The target was the bacteriocin resistance YdeI/OmpD-like protein from Sphingobacterium.

Target sequence: MEKVNDYKEYRFQAVLQLIGINPYVEIPPPILLAICNDAKRSKGPIPIVGTINQQPYQQTLLKYKGIWRLYINISMLPKSPQRIGELLEITIAVDPRDRTVPIHPAFEEMLQQDTIAFASYTQQSPSLKKEINRYLHTAKKKETLVKNIALAMGFLKGENRFIGRDPIKRN

Starting minibinder sequence: MSDRKFSLEAFEKSFESALEVIRESLRELRKGKASREERRRYIRQIRQALKALEMMLEGLEEYYA

Structure prediction before any mutation:
């Protein structure tokens, strides 16, 4: 049957606030401790899922200057900058999939047709693979996507820069 | 019935946080040591904070409408 999230879901209420100009909510310390224990991490980003007012979200829990915050963007809460001060109903759990950005289908097809690029890709860190695919998923026009895939392929083969990084070194 | 709960205390704290962005940006500009690019960045930050404050007030008006 279908997968079930093995991680415990926690529920709380929190008020939408700003730090600087960034909307966020605070997580109650007992829940924060439980999430860190569930993820087996005490620092670094923790991929999470949940709901805000019963609407699903995916987000990364971040620690910045010693403080963990759940940052809220417009996709998680429509018109969030206009809703500062509102009490929200929130659930949170560790993302069971370790939030791997899925490989873009058109990029995957191109990789399967290019042995050199494919071998290079499989040797890259999970972090770099996520960065590449996250960037490819931002393309809104097909022409832009095709161009960006070509740049990603060349990047993997050592031919050009991509996403602010020098070309992958050939070995 | 409308049951959106609102915390004026959290709103005020958030409003002050955005104001502090403006104050800090103006303080940096007054020092006179910022590069041309840094000055543009501080002015942009002030504009962004002003927009955030305006949107917050828009939301406050809707909440009490």
């Amino acid at each position: 049957m279908e997968k079930v999230n093995d991680y415990k879901e926690y529920r709380f209420q929190a008020v939408l606030q700003l730090i600087g100009i960034n909307p966020y909510v605070e997580i109650p310390p007992p829940i924060l401790l439980a999430i860190c224990n569930d993820a087996k991490r005490s620092k670094g980003p923790i991929p999470i899922v949940g709901t805000i007012n019963q609407q699903p979200y995916q987000q990364t829990l971040l620690k910045y200057k010693g403080i963990w915050r759940l940052y809220i963007n417009i996709s998680m809460l429509p018109k969030s900058p206009q809703r500062i001060g509102e009490l929200l109903e929130i659930t949170i759990a560790v993302d069971p999939r370790d939030r791997t950005v899925p490989i873009h289908p058109a990029f995957e097809e191109m990789l399967q047709q290019d042995t050199i690029a494919f071998a290079s890709y499989t040797q890259q860190s999970p972090s770099l693979k996520k960065e590449i695919n996250r960037y490819l998923h931002t393309a809104k026009k097909k022409e832009t996507l095709v161009k960006n895939i070509a740049l990603a392929m060349g990047f993997l083969k050592g031919e050009n820069r991509f996403i602010g990084r020098d070309p992958i070194k050939r070995n | 019935m409308s049951d959106r709960k609102f915390s004026l205390e959290a709103f005020e704290k958030s409003f002050e946080s955005a104001l502090e962005v403006i104050r800090e940006s103006l303080r940096e500009l007054r020092k006179g040591k910022a590069s041309r690019e840094e000055r543009r960045r501080y002015i942009r930050q002030i504009r962004q904070a002003l927009k955030a404050l305006e949107m917050m007030l828009e939301g406050l008006e809707e909440y009490y409408a």

All structures and binding outcomes described here were predicted by computation, and none was measured.

## Variant 1: Phe11Gln

Phe11, in the binder's first helix, grazed target Ile84 and Gly85. Changing it to glutamine made predicted binding much weaker, and the starting design remained the running best. The glutamine formed a hydrogen bond to the backbone of target Ile84, but this apparently did not repay the loss of a large nonpolar ring, which may also have supported the binder's own fold.

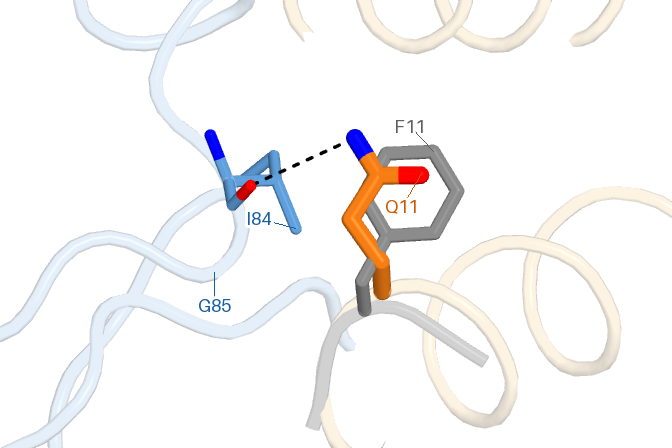
Phe11Gln beside target Ile84 and Gly85, with the old side chain in gray, the new one in orange and target residues in blue. Here and below, any dashes link polar atoms that lie close in one sampled model; only those that persist from model to model count as bonds in the text.

## Variant 2: Ser17Ile

Ser17, also in the first helix, was hydrogen-bonded to the backbone of Gly20 in a target loop. With isoleucine there, the design was a poorer predicted binder and was set aside.

Ile17 only brushed target Leu18, and binder Val21 lost its contact with target Gly20. Elsewhere, binder Phe11 settled against target Ile84, while binder Arg44 gained a hydrogen bond to the backbone of target Lys157 but approached the like charge of target Arg170. Losing the hydroxyl probably loosened the hold on the loop.

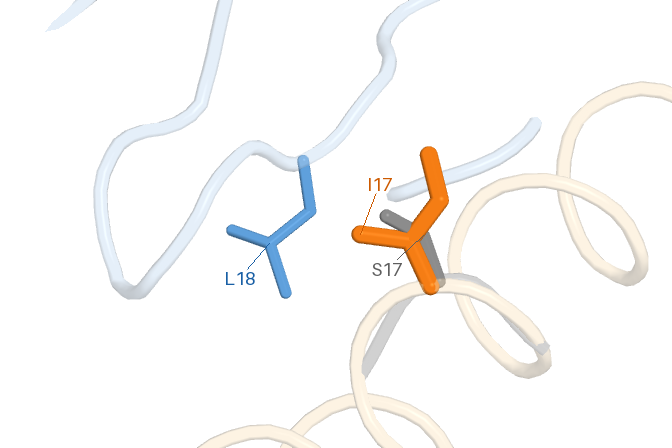
Ser17Ile near target Leu18, with the old binder laid onto the new pose.

## Variant 3: Phe6Trp

Phe6, in the binder's strand, lay against target Gly85. Tryptophan in its place left predicted binding about the same, so phenylalanine was kept. The larger ring reached target Glu86 as well as Gly85. The position seemed to have room for another large aromatic group, although the extra contact brought no clear benefit.

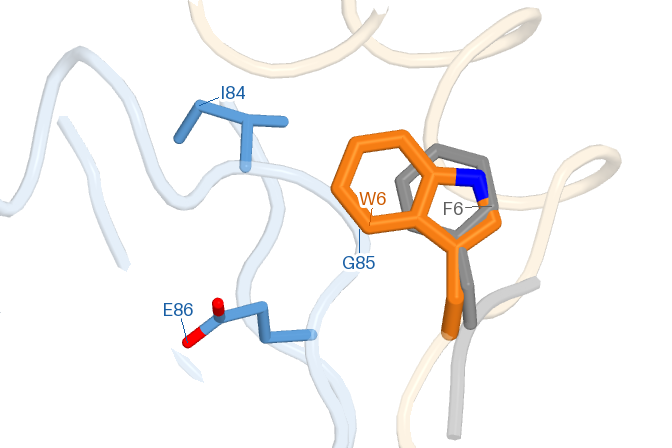
Phe6Trp with target Ile84, Gly85 and Glu86, the old binder overlaid on the new pose.

## Variant 4: Ser14Met

Ser14, in the first helix, sat against Gln17 and Leu18 of a target strand and made a hydrogen bond to the Leu18 backbone. The methionine variant was a far poorer predicted binder and was dropped. It could not be placed reliably on the target, possibly because methionine lacks the hydroxyl that tied the helix to that strand.

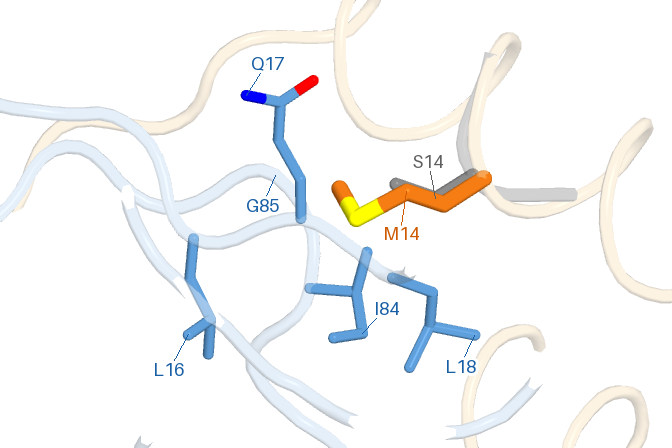
Ser14Met laid onto the earlier pose, among target Leu16, Gln17, Leu18, Ile84 and Gly85.

## Variant 5: Phe6His

Histidine replaced binder Phe6, whose ring rested on target Gly85. Predicted binding was much weaker, and the running best stood. No dependable binding arrangement emerged. Histidine is aromatic but smaller and more polar than phenylalanine or tryptophan, which suggested that the position needed a broad nonpolar surface.

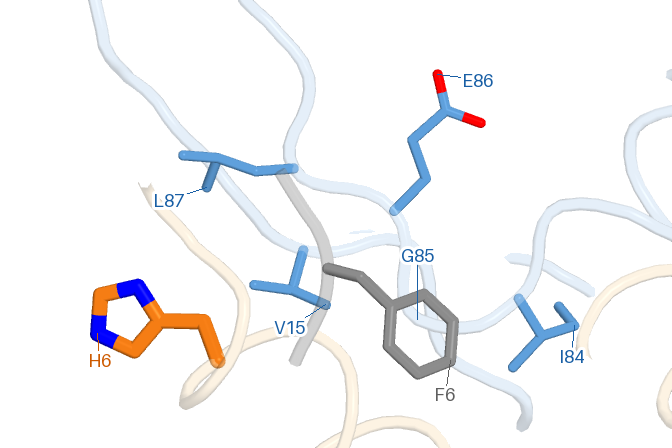
Phe6His laid onto the earlier pose, with target Val15, Ile84, Gly85, Glu86 and Leu87.

## Variant 6: Met56Phe

Met56, in the binder's second helix, made a hydrophobic contact with target Ile84. Phenylalanine there gave a far poorer predicted binder and was not kept. The variant's position on the target was uncertain. Both residues are nonpolar, so shape was the likelier problem: a rigid ring may not fit where a flexible chain can bend.

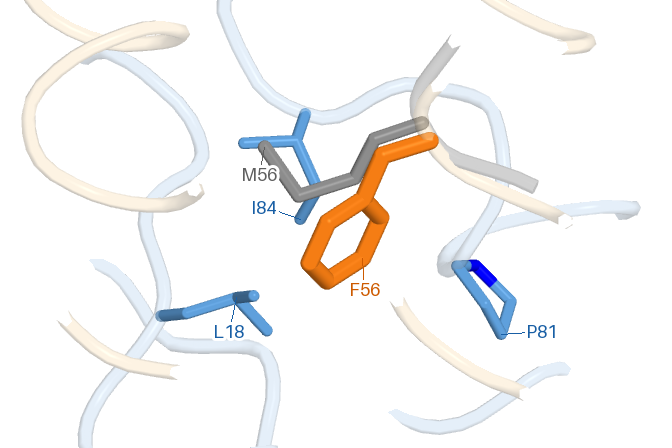
Met56Phe with target Leu18, Pro81 and Ile84.

## Variant 7: Ser14Ala

This change removed just the hydroxyl of binder Ser14, the group bonded to the backbone of target Leu18. Predicted binding became far weaker, so serine stayed. The complex was no longer well defined. Because alanine is smaller than serine, crowding was an unlikely cause, and the result pointed to the hydrogen bond itself.

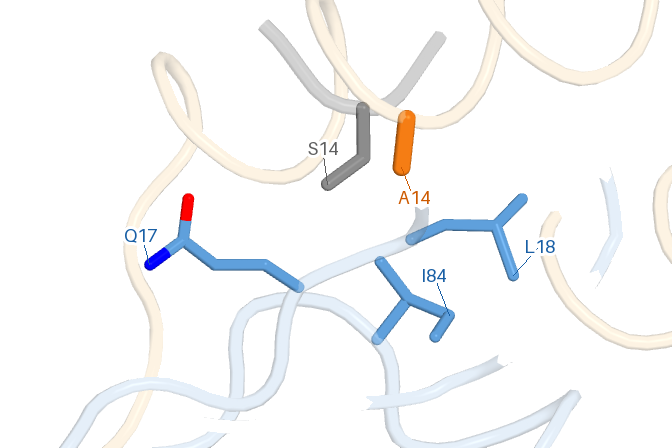
Ser14Ala beside target Gln17, Leu18 and Ile84.

## Variant 8: Ala18His

Ala18, in the first helix, made light contact with target Leu18, Gly20 and Ile21. Substituting histidine produced a much poorer predicted binder, which was discarded. It had no reliable placement on the target. The helix passed close to the target here, and there may have been too little room for a ring.

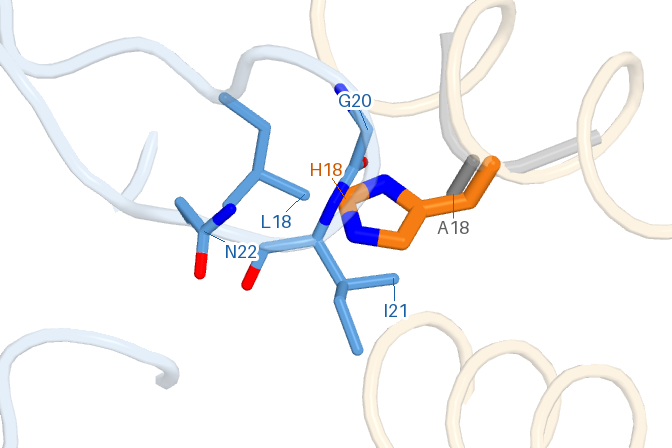
Ala18His laid onto the earlier pose, near target Leu18, Gly20, Ile21 and Asn22.

## Variant 9: Ala18Asn

The same binder alanine, just within reach of target Leu18, Gly20 and Ile21, was changed to asparagine. Predicted binding was far weaker, and alanine was retained. Again the binding arrangement was uncertain. Asparagine and histidine are both larger and more polar than alanine, so either property could have been responsible.

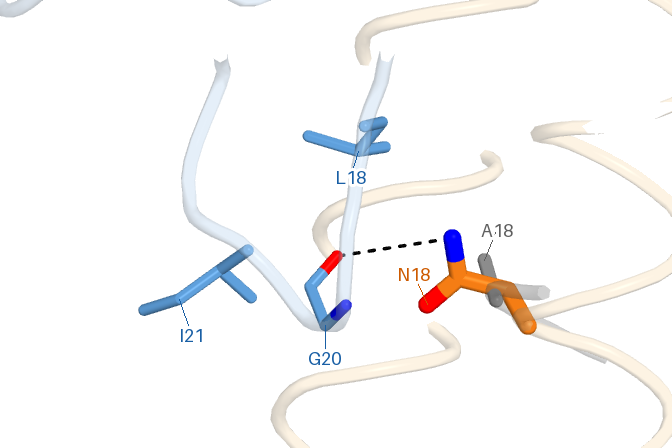
Ala18Asn with target Leu18, Gly20 and Ile21.

## Variant 10: Arg4Asp

Arg4 lay in a binder loop and had no persistent contact with the target. Reversing its charge with aspartate greatly weakened predicted binding, and the change was rejected. No trustworthy complex was predicted, and the contacts did not explain the loss. Repulsion from the nearby target Glu86 was one possibility.

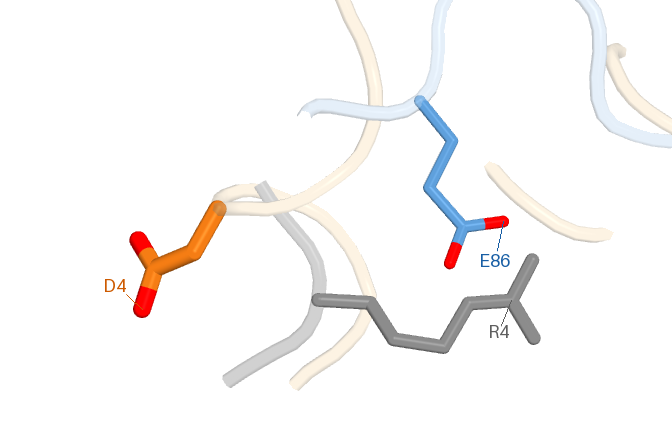
Arg4Asp laid onto the earlier pose, near target Glu86.

## Variant 11: Phe6Lys

Lysine took the place of binder Phe6, the strand residue resting against target Gly85. The result was a much poorer predicted binder, leaving the running best unchanged. The variant found no well-defined seat on the target. Together with the histidine and tryptophan results, this supported a need for a large, mostly nonpolar ring.

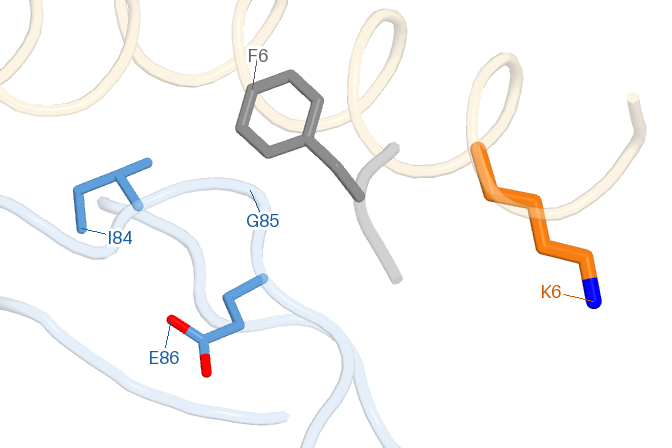
Phe6Lys laid onto the earlier pose, with target Ile84, Gly85 and Glu86.

## Variant 12: Arg41Met

Arg41, in the second helix, made no lasting contact with the target. With methionine there, predicted binding was stronger, and this variant became the running best. Met41 lightly touched Ile116 in a target helix. A nonpolar chain plausibly suited that neighbor better than a charged one, though so faint a contact may not explain the whole gain.

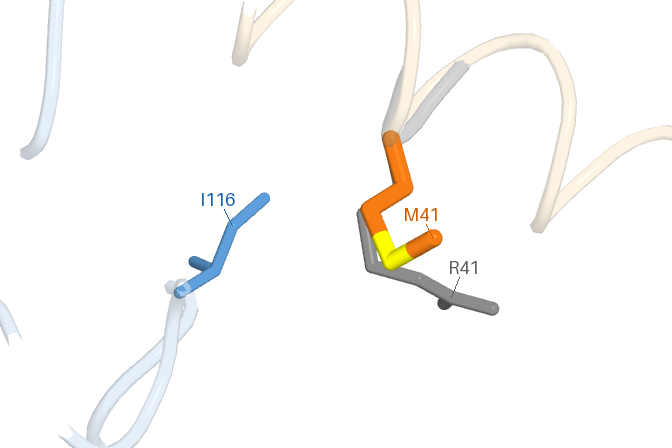
Arg41Met near target Ile116, with the old binder laid onto the new pose.

## Variant 13: Lys5Ala

On the design now carrying Met41, alanine replaced Lys5, a strand residue that lay against target Leu87 and shared a backbone-to-backbone hydrogen bond with it. Predicted binding was much weaker, so lysine stayed. The binder adopted a different pose, in which Ala5 had no consistent target contact. Alanine can make the same backbone bond, so the long lysine side chain probably helped hold the strands together.

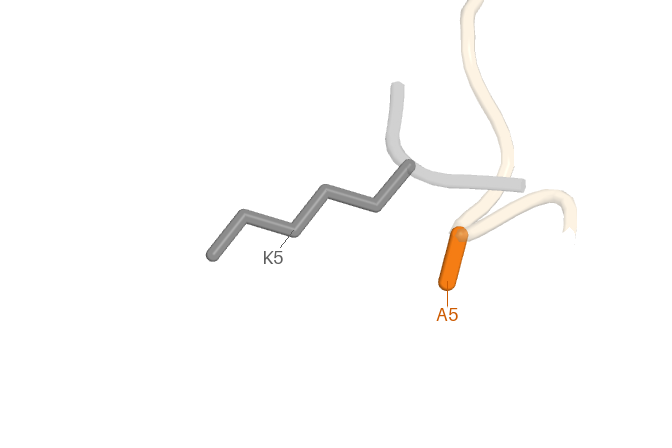
Lys5Ala with the old binder laid onto the new pose and no target residue close enough to draw.

## Variant 14: Met1Asn

Met1, in the loop at the binder's amino terminus, had no regular partner on the target. Asparagine made little difference to predicted binding and was not carried forward. It formed no stable contact either, consistent with a position outside the interface.

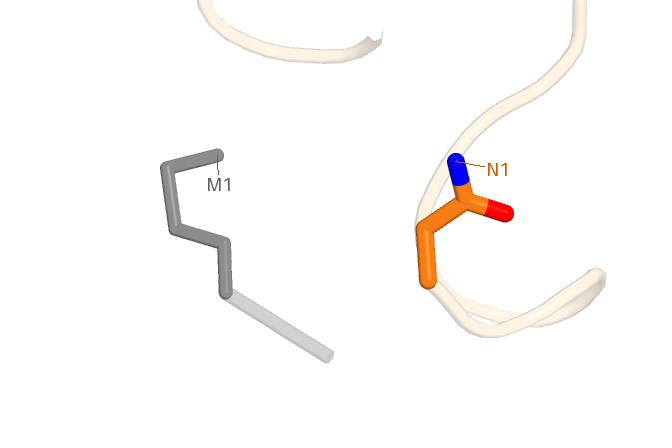
Met1Asn with the old binder overlaid on the new pose and no target residue near enough to show.

## Variant 15: Ser14Leu

In the running best, binder Ser14 still touched target Leu18 and bonded to its backbone. Leucine there made a far poorer predicted binder and was dropped. The variant could not be positioned with confidence. As with methionine, added nonpolar surface apparently could not stand in for the hydroxyl.

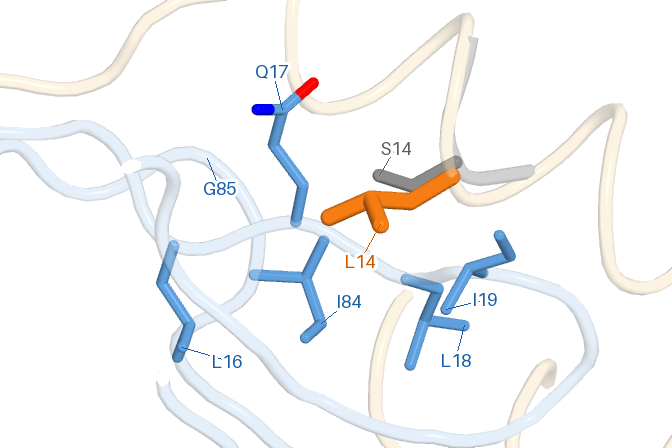
Ser14Leu laid onto the earlier pose, among target Leu16, Gln17, Leu18, Ile19, Ile84 and Gly85.

## Variant 16: Ala52Met

Ala52, in the second helix, only skimmed target Ile21. The methionine variant was a better predicted binder and became the running best, carrying both Met41 and Met52.

The longer side chain nestled against target Leu18, Pro23 and Pro81. Binder Val21 also gained a contact with target Ile21, and binder Glu58 recovered the hydrogen bond to target Gln82 seen in the starting design. Methionine probably filled a hydrophobic space that alanine was too short to occupy.

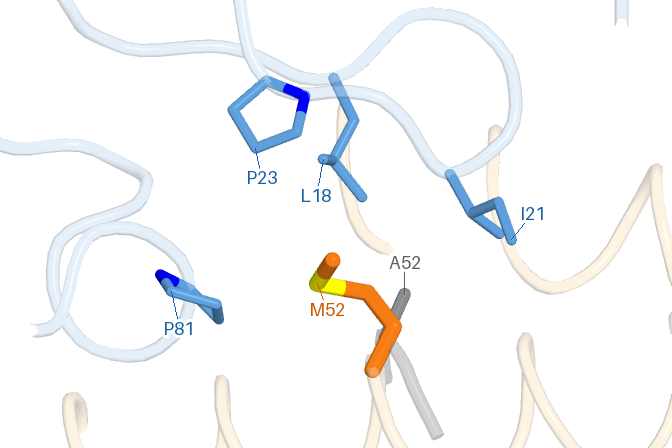
Ala52Met with target Leu18, Ile21, Pro23 and Pro81.

## Variant 17: Ser14Val

Valine replaced binder Ser14, which had kept its contact and hydrogen bond with target Leu18. Predicted binding was far weaker than for the running best, and serine was retained. No convincing binding arrangement remained. Four nonpolar replacements of different sizes had now fared alike, making the missing hydroxyl the simplest shared explanation.

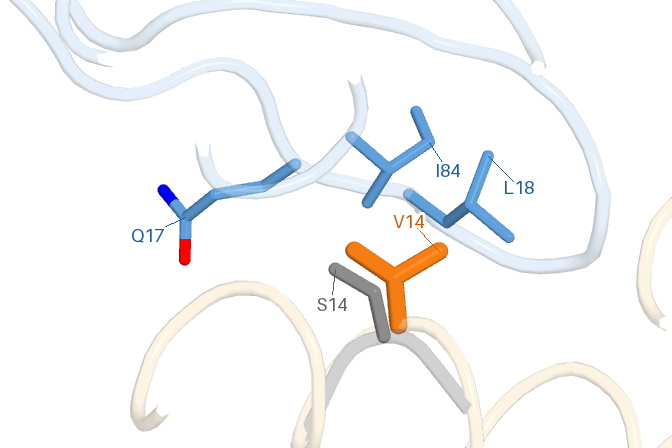
Ser14Val laid onto the earlier pose, beside target Gln17, Leu18 and Ile84.

## Variant 18: Gly59Lys

Gly59, in the second helix, was in marginal contact with target Gln82. Introducing lysine gave a much poorer predicted binder, and the change was not kept.

Lys59 lay against target Glu86 and formed a salt bridge with it. Binder Phe6 also gained contact with that glutamate, while binder Glu58 lost its hydrogen bond to target Gln82. The long side chain may have disturbed the seating of the helix, but the contacts did not clearly explain so large a loss.

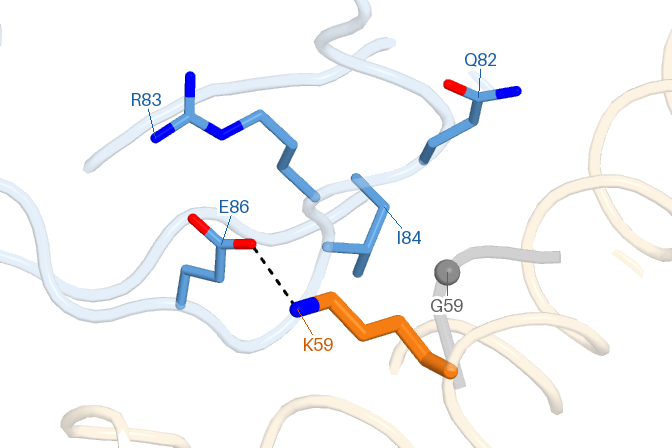
Gly59Lys with target Gln82, Arg83, Ile84 and Glu86.

## The overall best design

The overall best was variant 16, which combined Arg41Met and Ala52Met and was a far better predicted binder than the starting design.

Final sequence: MSDRKFSLEAFEKSFESALEVIRESLRELRKGKASREERRMYIRQIRQALKMLEMMLEGLEEYYA

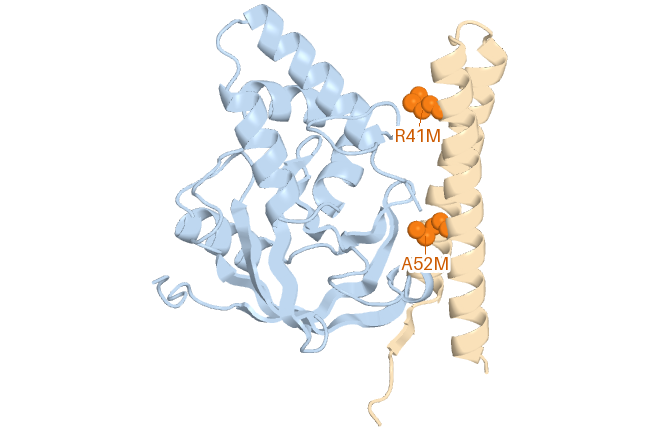
The final complex, with the target in pale blue, the binder in pale orange and the changed side chains, Met41 and Met52, as orange spheres.

## What the predictions favored

The predictions favored a binder strand paired with the target's, through backbone hydrogen bonds from binder Lys5 and Ser7 to target Leu87 and Gly85, respectively. Lysine was preferred to alanine at position 5, and position 6 called for a large hydrophobic ring, either phenylalanine or tryptophan. Arginine was preferred to aspartate at position 4, and in the final complex it formed a salt bridge with target Glu86, despite lying near target Arg83.

Along the first helix, the favored design had serines at 14 and 17 to bond with the backbone of target Leu18 and Gly20, a small alanine at 18 and phenylalanine at 11. On the second helix, flexible nonpolar side chains suited the target: Met52 against its Leu18, Pro23 and Pro81, Met56 against its Ile84, and Met41 near its Ile116. Binder Met55 and Glu58 both contacted target Gln82, but neither was varied.

The changes to avoid, by these predictions, were nonpolar replacements for Ser14 or Ser17, polar replacements for Phe6 or Phe11, larger polar residues at 18, phenylalanine at 56 and lysine at 59. A new hydrogen bond or salt bridge did not ensure stronger predicted binding. The gains came from placing methionine near hydrophobic target residues while preserving the existing bonds to the target's backbone.